# Substitutions in a nanobody designed against a GIY-YIG domain-containing protein

The starting design is a 121-residue nanobody (VHH), modelled against a patch of strands and loops on a GIY-YIG domain-containing protein from *Candidatus* Thorarchaeota. All structures and outcomes are computed, reflecting predicted interface quality without experimental support.

Target sequence, possibly one domain of the protein: MKGAYVLIIRVKQPVSVQIKSLGNISFDPGEWIYIGSAMGDGSTSLENRLERHFRKDKTIYWHIDYLLDSVAELVEAIWTRSSRSIECDLVHLIDSHNDFIAGPNGFGSSDCKRGSSTHIYFYQGNNILRIVLIQSFQALGFQPSFTQDGQI

Starting nanobody: QVQLVESGGGLVQAGGSLRLSCAASGFTSTKAIDHWYRQAPGKEREWVAAINYGNNATHYADSVKGRFTISRDNAKNTVYLQMNSLKPEDTAVYYCNVRDIFRGADPQDYWGQGTQVTVSS

Numbering is sequential along each chain, not by an antibody scheme. Target Asp28 forms a salt bridge with binder Arg99 (CDR3) and a hydrogen bond with binder His35 (CDR1). Target Pro29 rests against binder Trp47, Ala50 and His59, and target Phe122 against binder Ile33 and Asn52. Binder Asn55 meets target Gln124 and Gly125, while binder Lys31 and Ile101 both touch the target's own Ile101.

Every substitution is in the binder, and each mutant is compared with the parent sequence, the best design up to that point.

## 1. p.Asn52Tyr

The CDR2 mutant p.Asn52Tyr scores far below the parent sequence. Asn52 lies against target Phe122, whereas the mutant cannot be placed reliably on the target. The much larger aromatic ring may not fit this space.

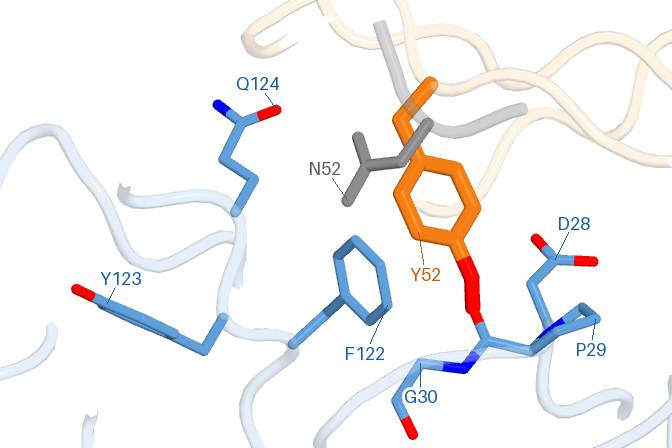
p.Asn52Tyr, with the old side chain gray, the new one orange and target residues, including Phe122 and Gln124, blue. Only one of the repeated predictions is pictured each time, with dashes for its possible hydrogen bonds; the discussion ignores those that don't recur across predictions.

## 2. p.Asn55Leu + p.Arg99Tyr + p.Gly104Asn

Together, p.Asn55Leu + p.Arg99Tyr + p.Gly104Asn score far below the parent sequence, and the binding mode becomes uncertain. Leucine's side chain cannot reproduce Asn55's hydrogen bond to the target Gly125 backbone, and tyrosine lacks the charge that pairs Arg99 with target Asp28. Gly104 only grazes target Asn105 in the parent. The individual effects cannot be separated here.

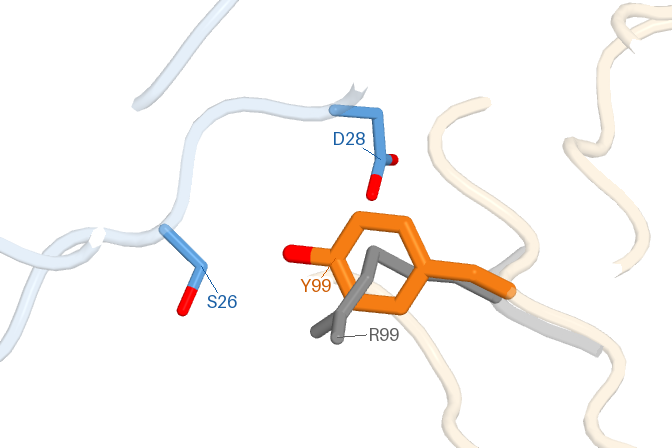
p.Arg99Tyr near target Ser26 and Asp28, with the mutant laid onto the parent's pose.

## 3. p.Ile33Leu

In CDR1, p.Ile33Leu scores about level with the parent sequence and is not kept. Both isomers contact target Asp28 and Phe122, so moving the side-chain branch appears to matter little.

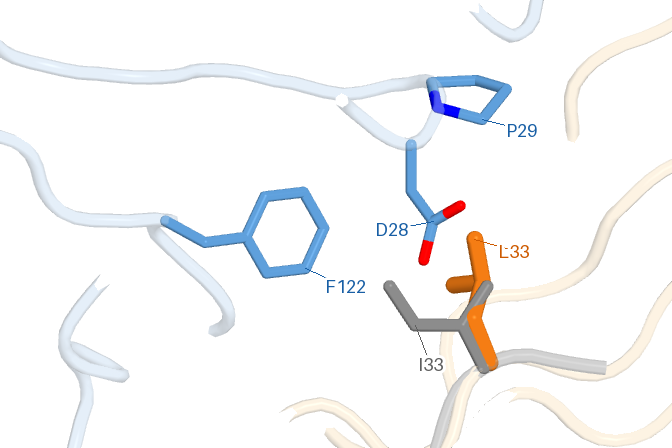
p.Ile33Leu beside target Asp28, Pro29 and Phe122.

## 4. p.Arg99Ile

With p.Arg99Ile, the design scores far below the parent sequence. A short hydrophobic side chain cannot form the salt bridge to target Asp28, and no dependable complex is predicted. This suggests that the charge pair anchors the nanobody.

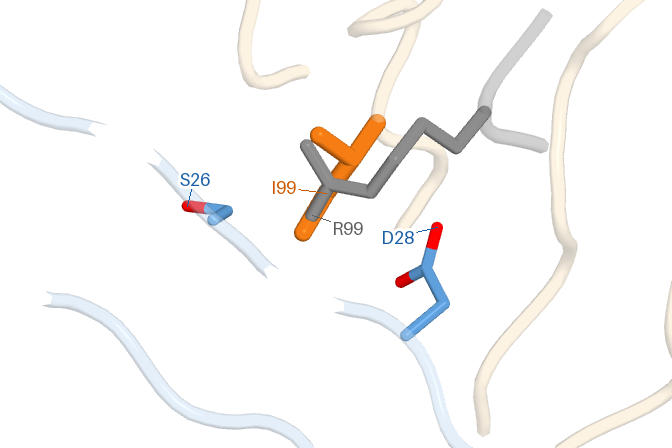
p.Arg99Ile with target Ser26 and Asp28.

## 5. p.His35Asn + p.Phe102Leu + p.Gly104Glu

The combination p.His35Asn + p.Phe102Leu + p.Gly104Glu scores far below the parent sequence. In the parent, His35 hydrogen-bonds to target Asp28, while Phe102 and Gly104 brush target Ala102 and Asn105, respectively. The mutant's placement is unresolved. Disturbing the hydrogen bond is a plausible cause, but either CDR3 substitution could contribute.

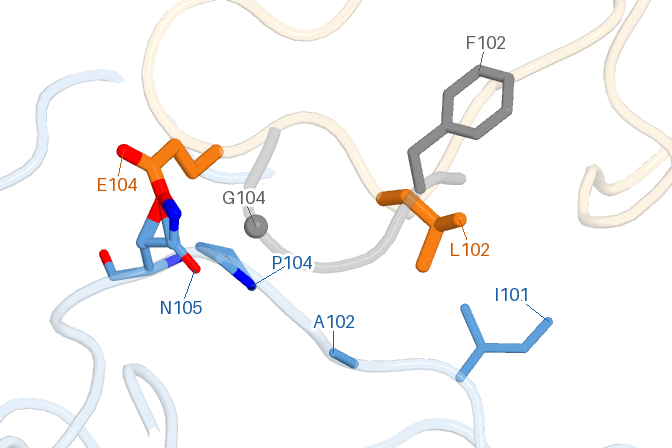
p.Phe102Leu + p.Gly104Glu near target Ile101, Ala102, Pro104 and Asn105.

## 6. p.Ile33Val

The mutant p.Ile33Val scores above the parent sequence and replaces it. Valine touches the same target residues, Asp28 and Phe122, so the contacts do not explain the gain. Since leucine makes little difference, a smaller hydrophobic group may simply fit more comfortably.

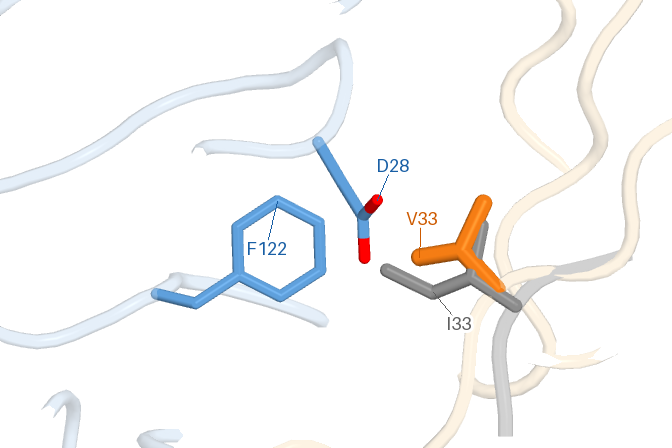
p.Ile33Val beside target Asp28 and Phe122.

## 7. p.Lys31Glu

A charge reversal in CDR1, p.Lys31Glu, scores far below the parent sequence. Lys31 leans on target Ile101, but the mutant has no well-defined docking position. A carboxylate may be poorly tolerated near a target surface carrying Asp95 and Asp99.

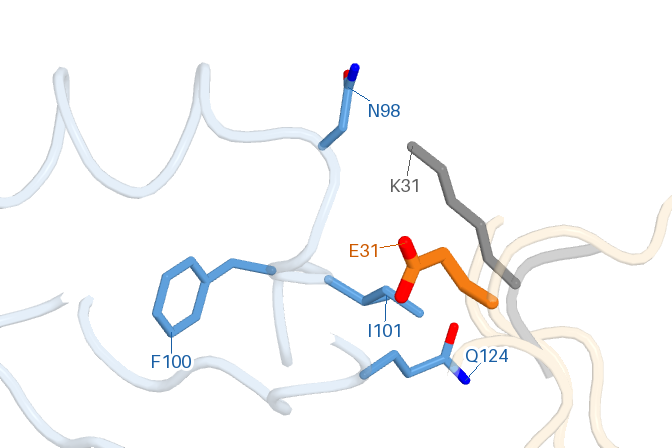
p.Lys31Glu laid onto the parent's pose, near target Asn98, Phe100, Ile101 and Gln124.

## 8. p.Tyr53Glu + p.Arg103Leu + p.Ala105Leu

The mutant p.Tyr53Glu + p.Arg103Leu + p.Ala105Leu scores below the parent sequence. Binder position 53 loses a faint contact with target Gln124, position 103 gains faint ones with target Ser26 and Pro104, and position 105 remains unengaged. These small differences explain little, although the shift toward negative charge may be unfavorable.

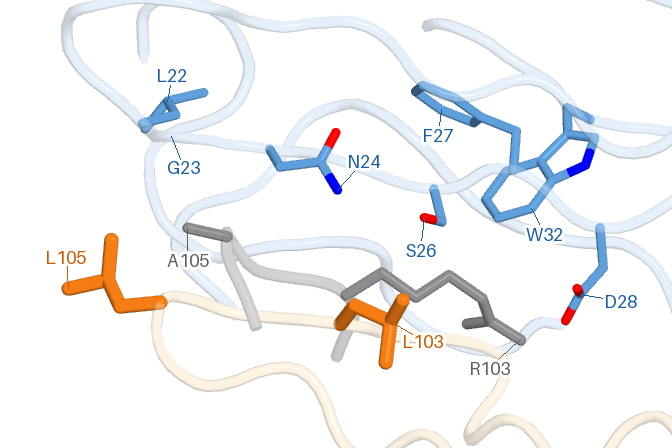
p.Arg103Leu + p.Ala105Leu with target residues including Ser26, Asp28 and Trp32.

## 9. p.Gly104Gln

The CDR3 substitution p.Gly104Gln scores on a par with the parent sequence and is not retained. Gly104 has no persistent partner in this parent, and glutamine merely skims target Pro104 and Asn105, apparently adding little.

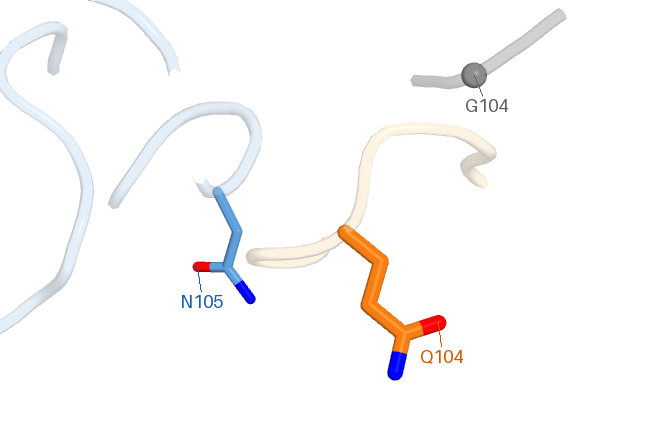
p.Gly104Gln near target Asn105, with the parent laid onto the mutant's pose.

## 10. p.Gly54Asn

In CDR2, p.Gly54Asn scores far below the parent sequence. Glycine lightly touches target Gln124 and Asn126, whereas asparagine sits against Gln124 and hydrogen-bonds to its backbone. The contacts do not account for the drop, and they show that an added hydrogen bond need not improve a design.

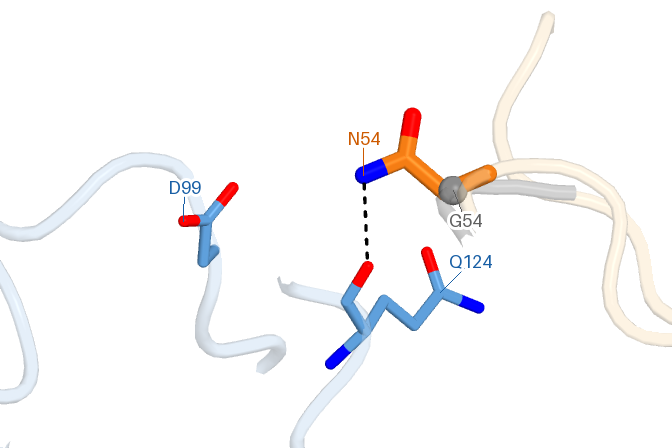
p.Gly54Asn with target Asp99 and Gln124.

## 11. p.Gly104Ala

Carrying p.Gly104Ala, the design scores much the same as the parent sequence, which stays in place. Alanine grazes target Asn105. Binder Phe102 gains contact with target Trp32 and Gly103 while binder Ile101 leaves target Ile101, changes that may offset each other.

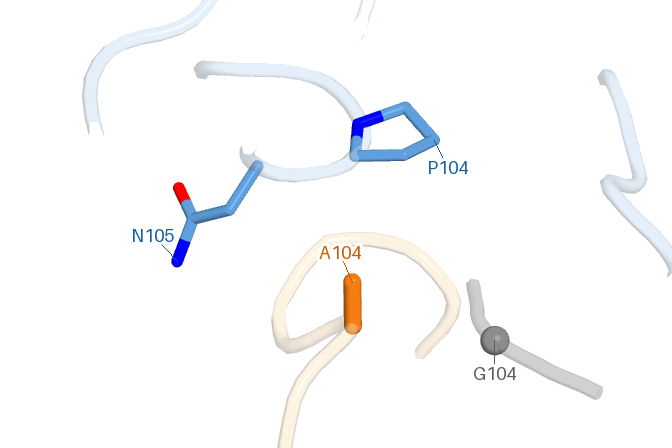
p.Gly104Ala near target Pro104 and Asn105, with the parent laid onto the mutant's pose.

## 12. p.Arg103Ser

The mutant p.Arg103Ser scores far below the parent sequence. Arg103 has no consistent target partner in the parent, and serine just reaches target Ala102, so local contacts offer little explanation. The nanobody shifts on the target, suggesting that arginine influences its orientation through charge or CDR3 shape.

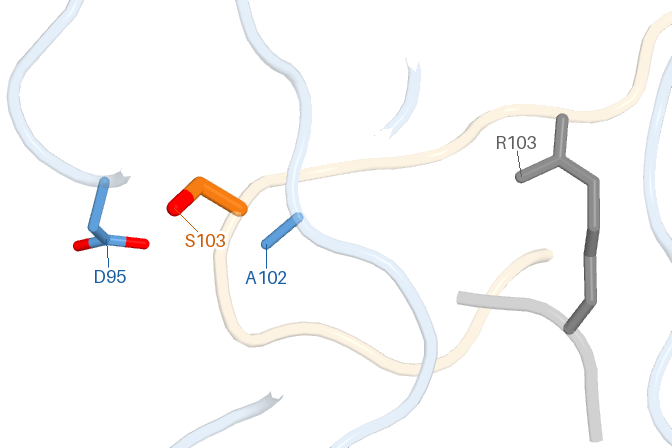
p.Arg103Ser near target Asp95 and Ala102, with the parent laid onto the mutant's pose.

## 13. p.Ile101Arg

In CDR3, p.Ile101Arg scores above the parent sequence and is carried forward alongside Val33. Arginine keeps the contact with target Ile101 and adds one with target Trp32, a hydrogen bond to the target Ser26 backbone and a salt bridge to target Asp28. Its aliphatic stem probably stands in for isoleucine while its charged tip reaches polar partners.

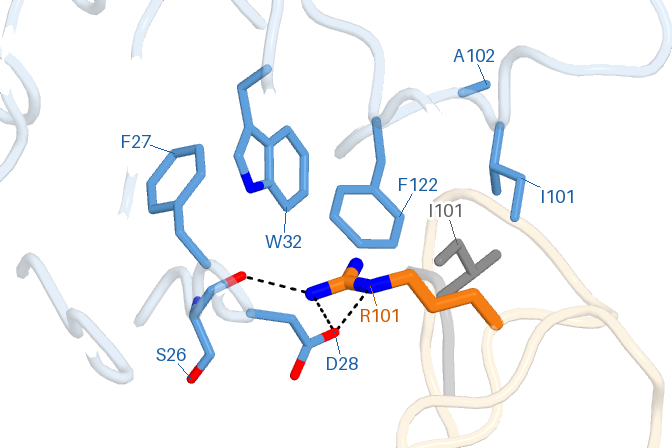
p.Ile101Arg among target residues including Ser26, Asp28, Trp32 and Ile101.

## 14. p.Thr30Ser + p.Lys31Asn + p.Gly54Lys

Combined, p.Thr30Ser + p.Lys31Asn + p.Gly54Lys score above the parent sequence, and all three are kept. Ser30 preserves a marginal contact with target Gln124, and Asn31 still meets target Ile101. Lys54 lies along target Gln124, hydrogen-bonds to the target Asn98 backbone and forms a salt bridge with target Asp99, which the neutral asparagine of mutant 10 cannot do.

CDR3 also adjusts. Arg103 gains a salt bridge and a backbone hydrogen bond with target Asp95, Arg101 exchanges target Ile101 for Phe122, and Ala105 leaves target Pro104. Lys54 is a plausible contributor, but no mutant isolates it.

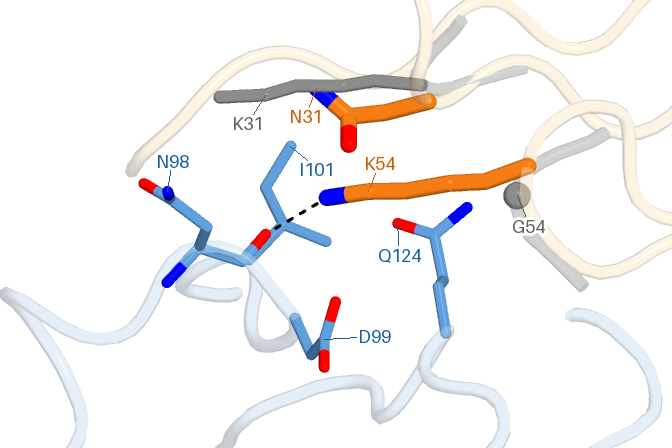
p.Lys31Asn + p.Gly54Lys with target Asn98, Asp99, Ile101 and Gln124.

## 15. p.Gly104Arg

With p.Gly104Arg, the design scores below the parent sequence. In this parent, Gly104 makes backbone-to-backbone hydrogen bonds with target Ala102, Gly103 and Asn105, residues that arginine only brushes. Nearby packing rearranges, including loss of the contact between binder His35 and target Pro29. A side chain here probably hinders close approach of the backbones.

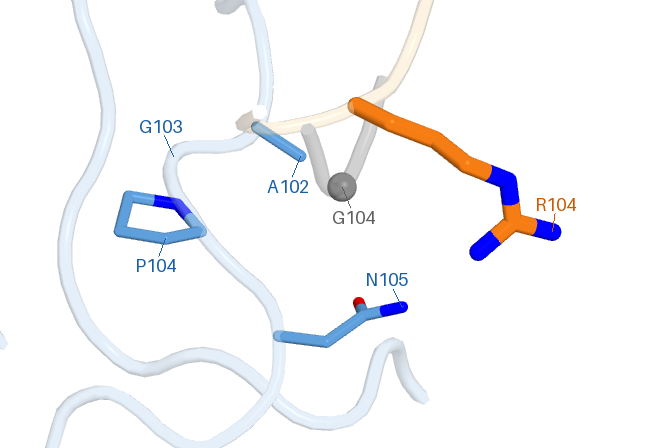
p.Gly104Arg beside target Ala102, Gly103, Pro104 and Asn105.

## 16. p.Gly104Leu

The mutant p.Gly104Leu scores below the parent sequence. Leucine loses glycine's backbone hydrogen bonds without finding a lasting partner, and binder Arg103 loses its bond to the target Asp95 backbone. A new hydrogen bond from binder Asn31 to target Gln124 evidently does not compensate. Glycine seems to matter once this loop is engaged, which would explain the earlier tolerance of glutamine and alanine.

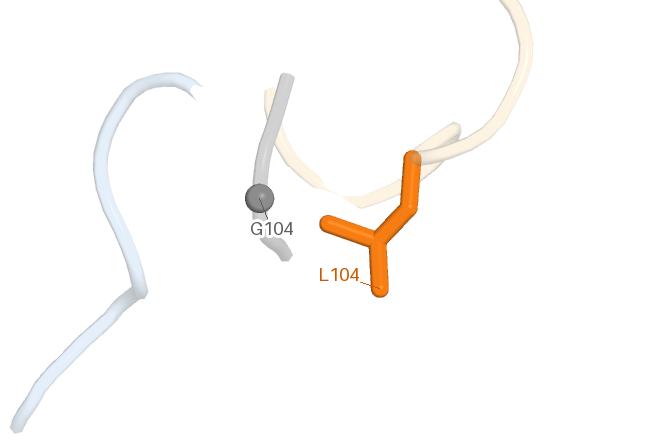
p.Gly104Leu, with the parent laid onto the mutant's pose and no target residue near enough to draw.

## 17. p.Arg99Tyr

On its own, p.Arg99Tyr scores far below the parent sequence. Tyrosine rests against target Ser26 but gives up arginine's hydrogen bond to that residue and its salt bridge with target Asp28. Binder Asn52, Arg101 and Arg103 also lose hydrogen bonds. Arg101 therefore appears unable to replace Arg99 as the anchor.

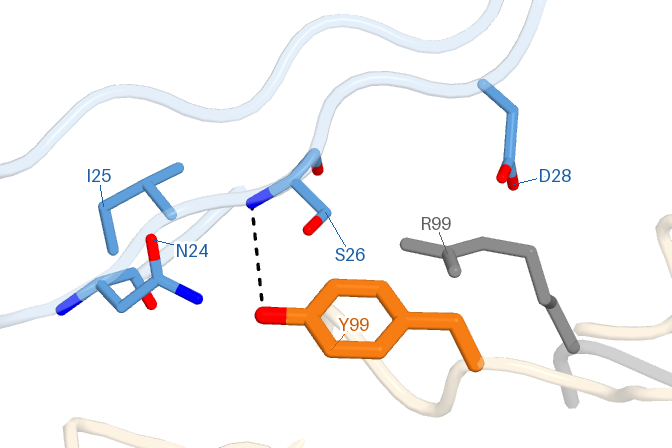
p.Arg99Tyr with target Asn24, Ile25, Ser26 and Asp28.

## The final design and what the target favors

The best design is mutant 14, which differs from the start by p.Thr30Ser + p.Lys31Asn + p.Ile33Val + p.Gly54Lys + p.Ile101Arg. It scores far above the starting design, and its interface is predicted with confidence.

Final nanobody: QVQLVESGGGLVQAGGSLRLSCAASGFTSSNAVDHWYRQAPGKEREWVAAINYKNNATHYADSVKGRFTISRDNAKNTVYLQMNSLKPEDTAVYYCNVRDRFRGADPQDYWGQGTQVTVSS

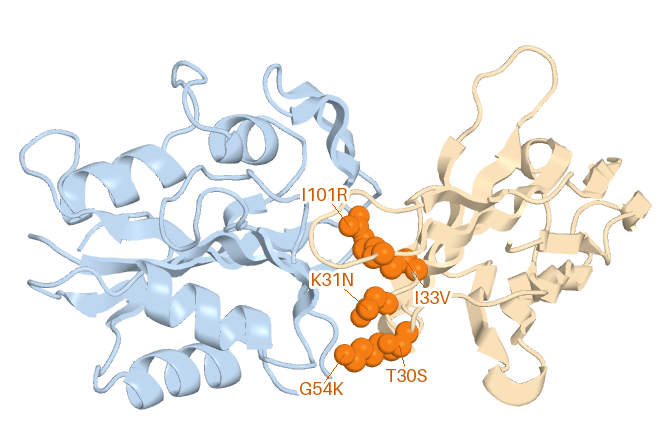
The final complex, with the target pale blue, the binder pale orange and side chains that differ from the start as orange spheres.

The predictions favor long, positively charged side chains that reach the target's aspartates. Binder Arg99 and Arg101 pair with target Asp28 and have the clearest support. Binder Arg103 pairs with target Asp95, and binder Lys54, tested only in combination, with target Asp99.

Around these charges, the models favor a small hydrophobic valine at binder position 33 against target Phe122, and glycine at 104 where the backbones meet. Binder His35, Trp47, Ala50 and His59 surround target Pro29. Compact polar residues supply further hydrogen bonds, from binder Asn52 and Asn55 to target Gln124 and from binder Asp106 to target Ser26.

On the binder, the predictions disfavor replacing Arg99 or Arg103, introducing glutamate at 31, tyrosine at 52 or asparagine at 54, and adding bulk at 104 once its backbone is engaged. Added positive charge appears useful where it finds a partner without disrupting those backbone contacts.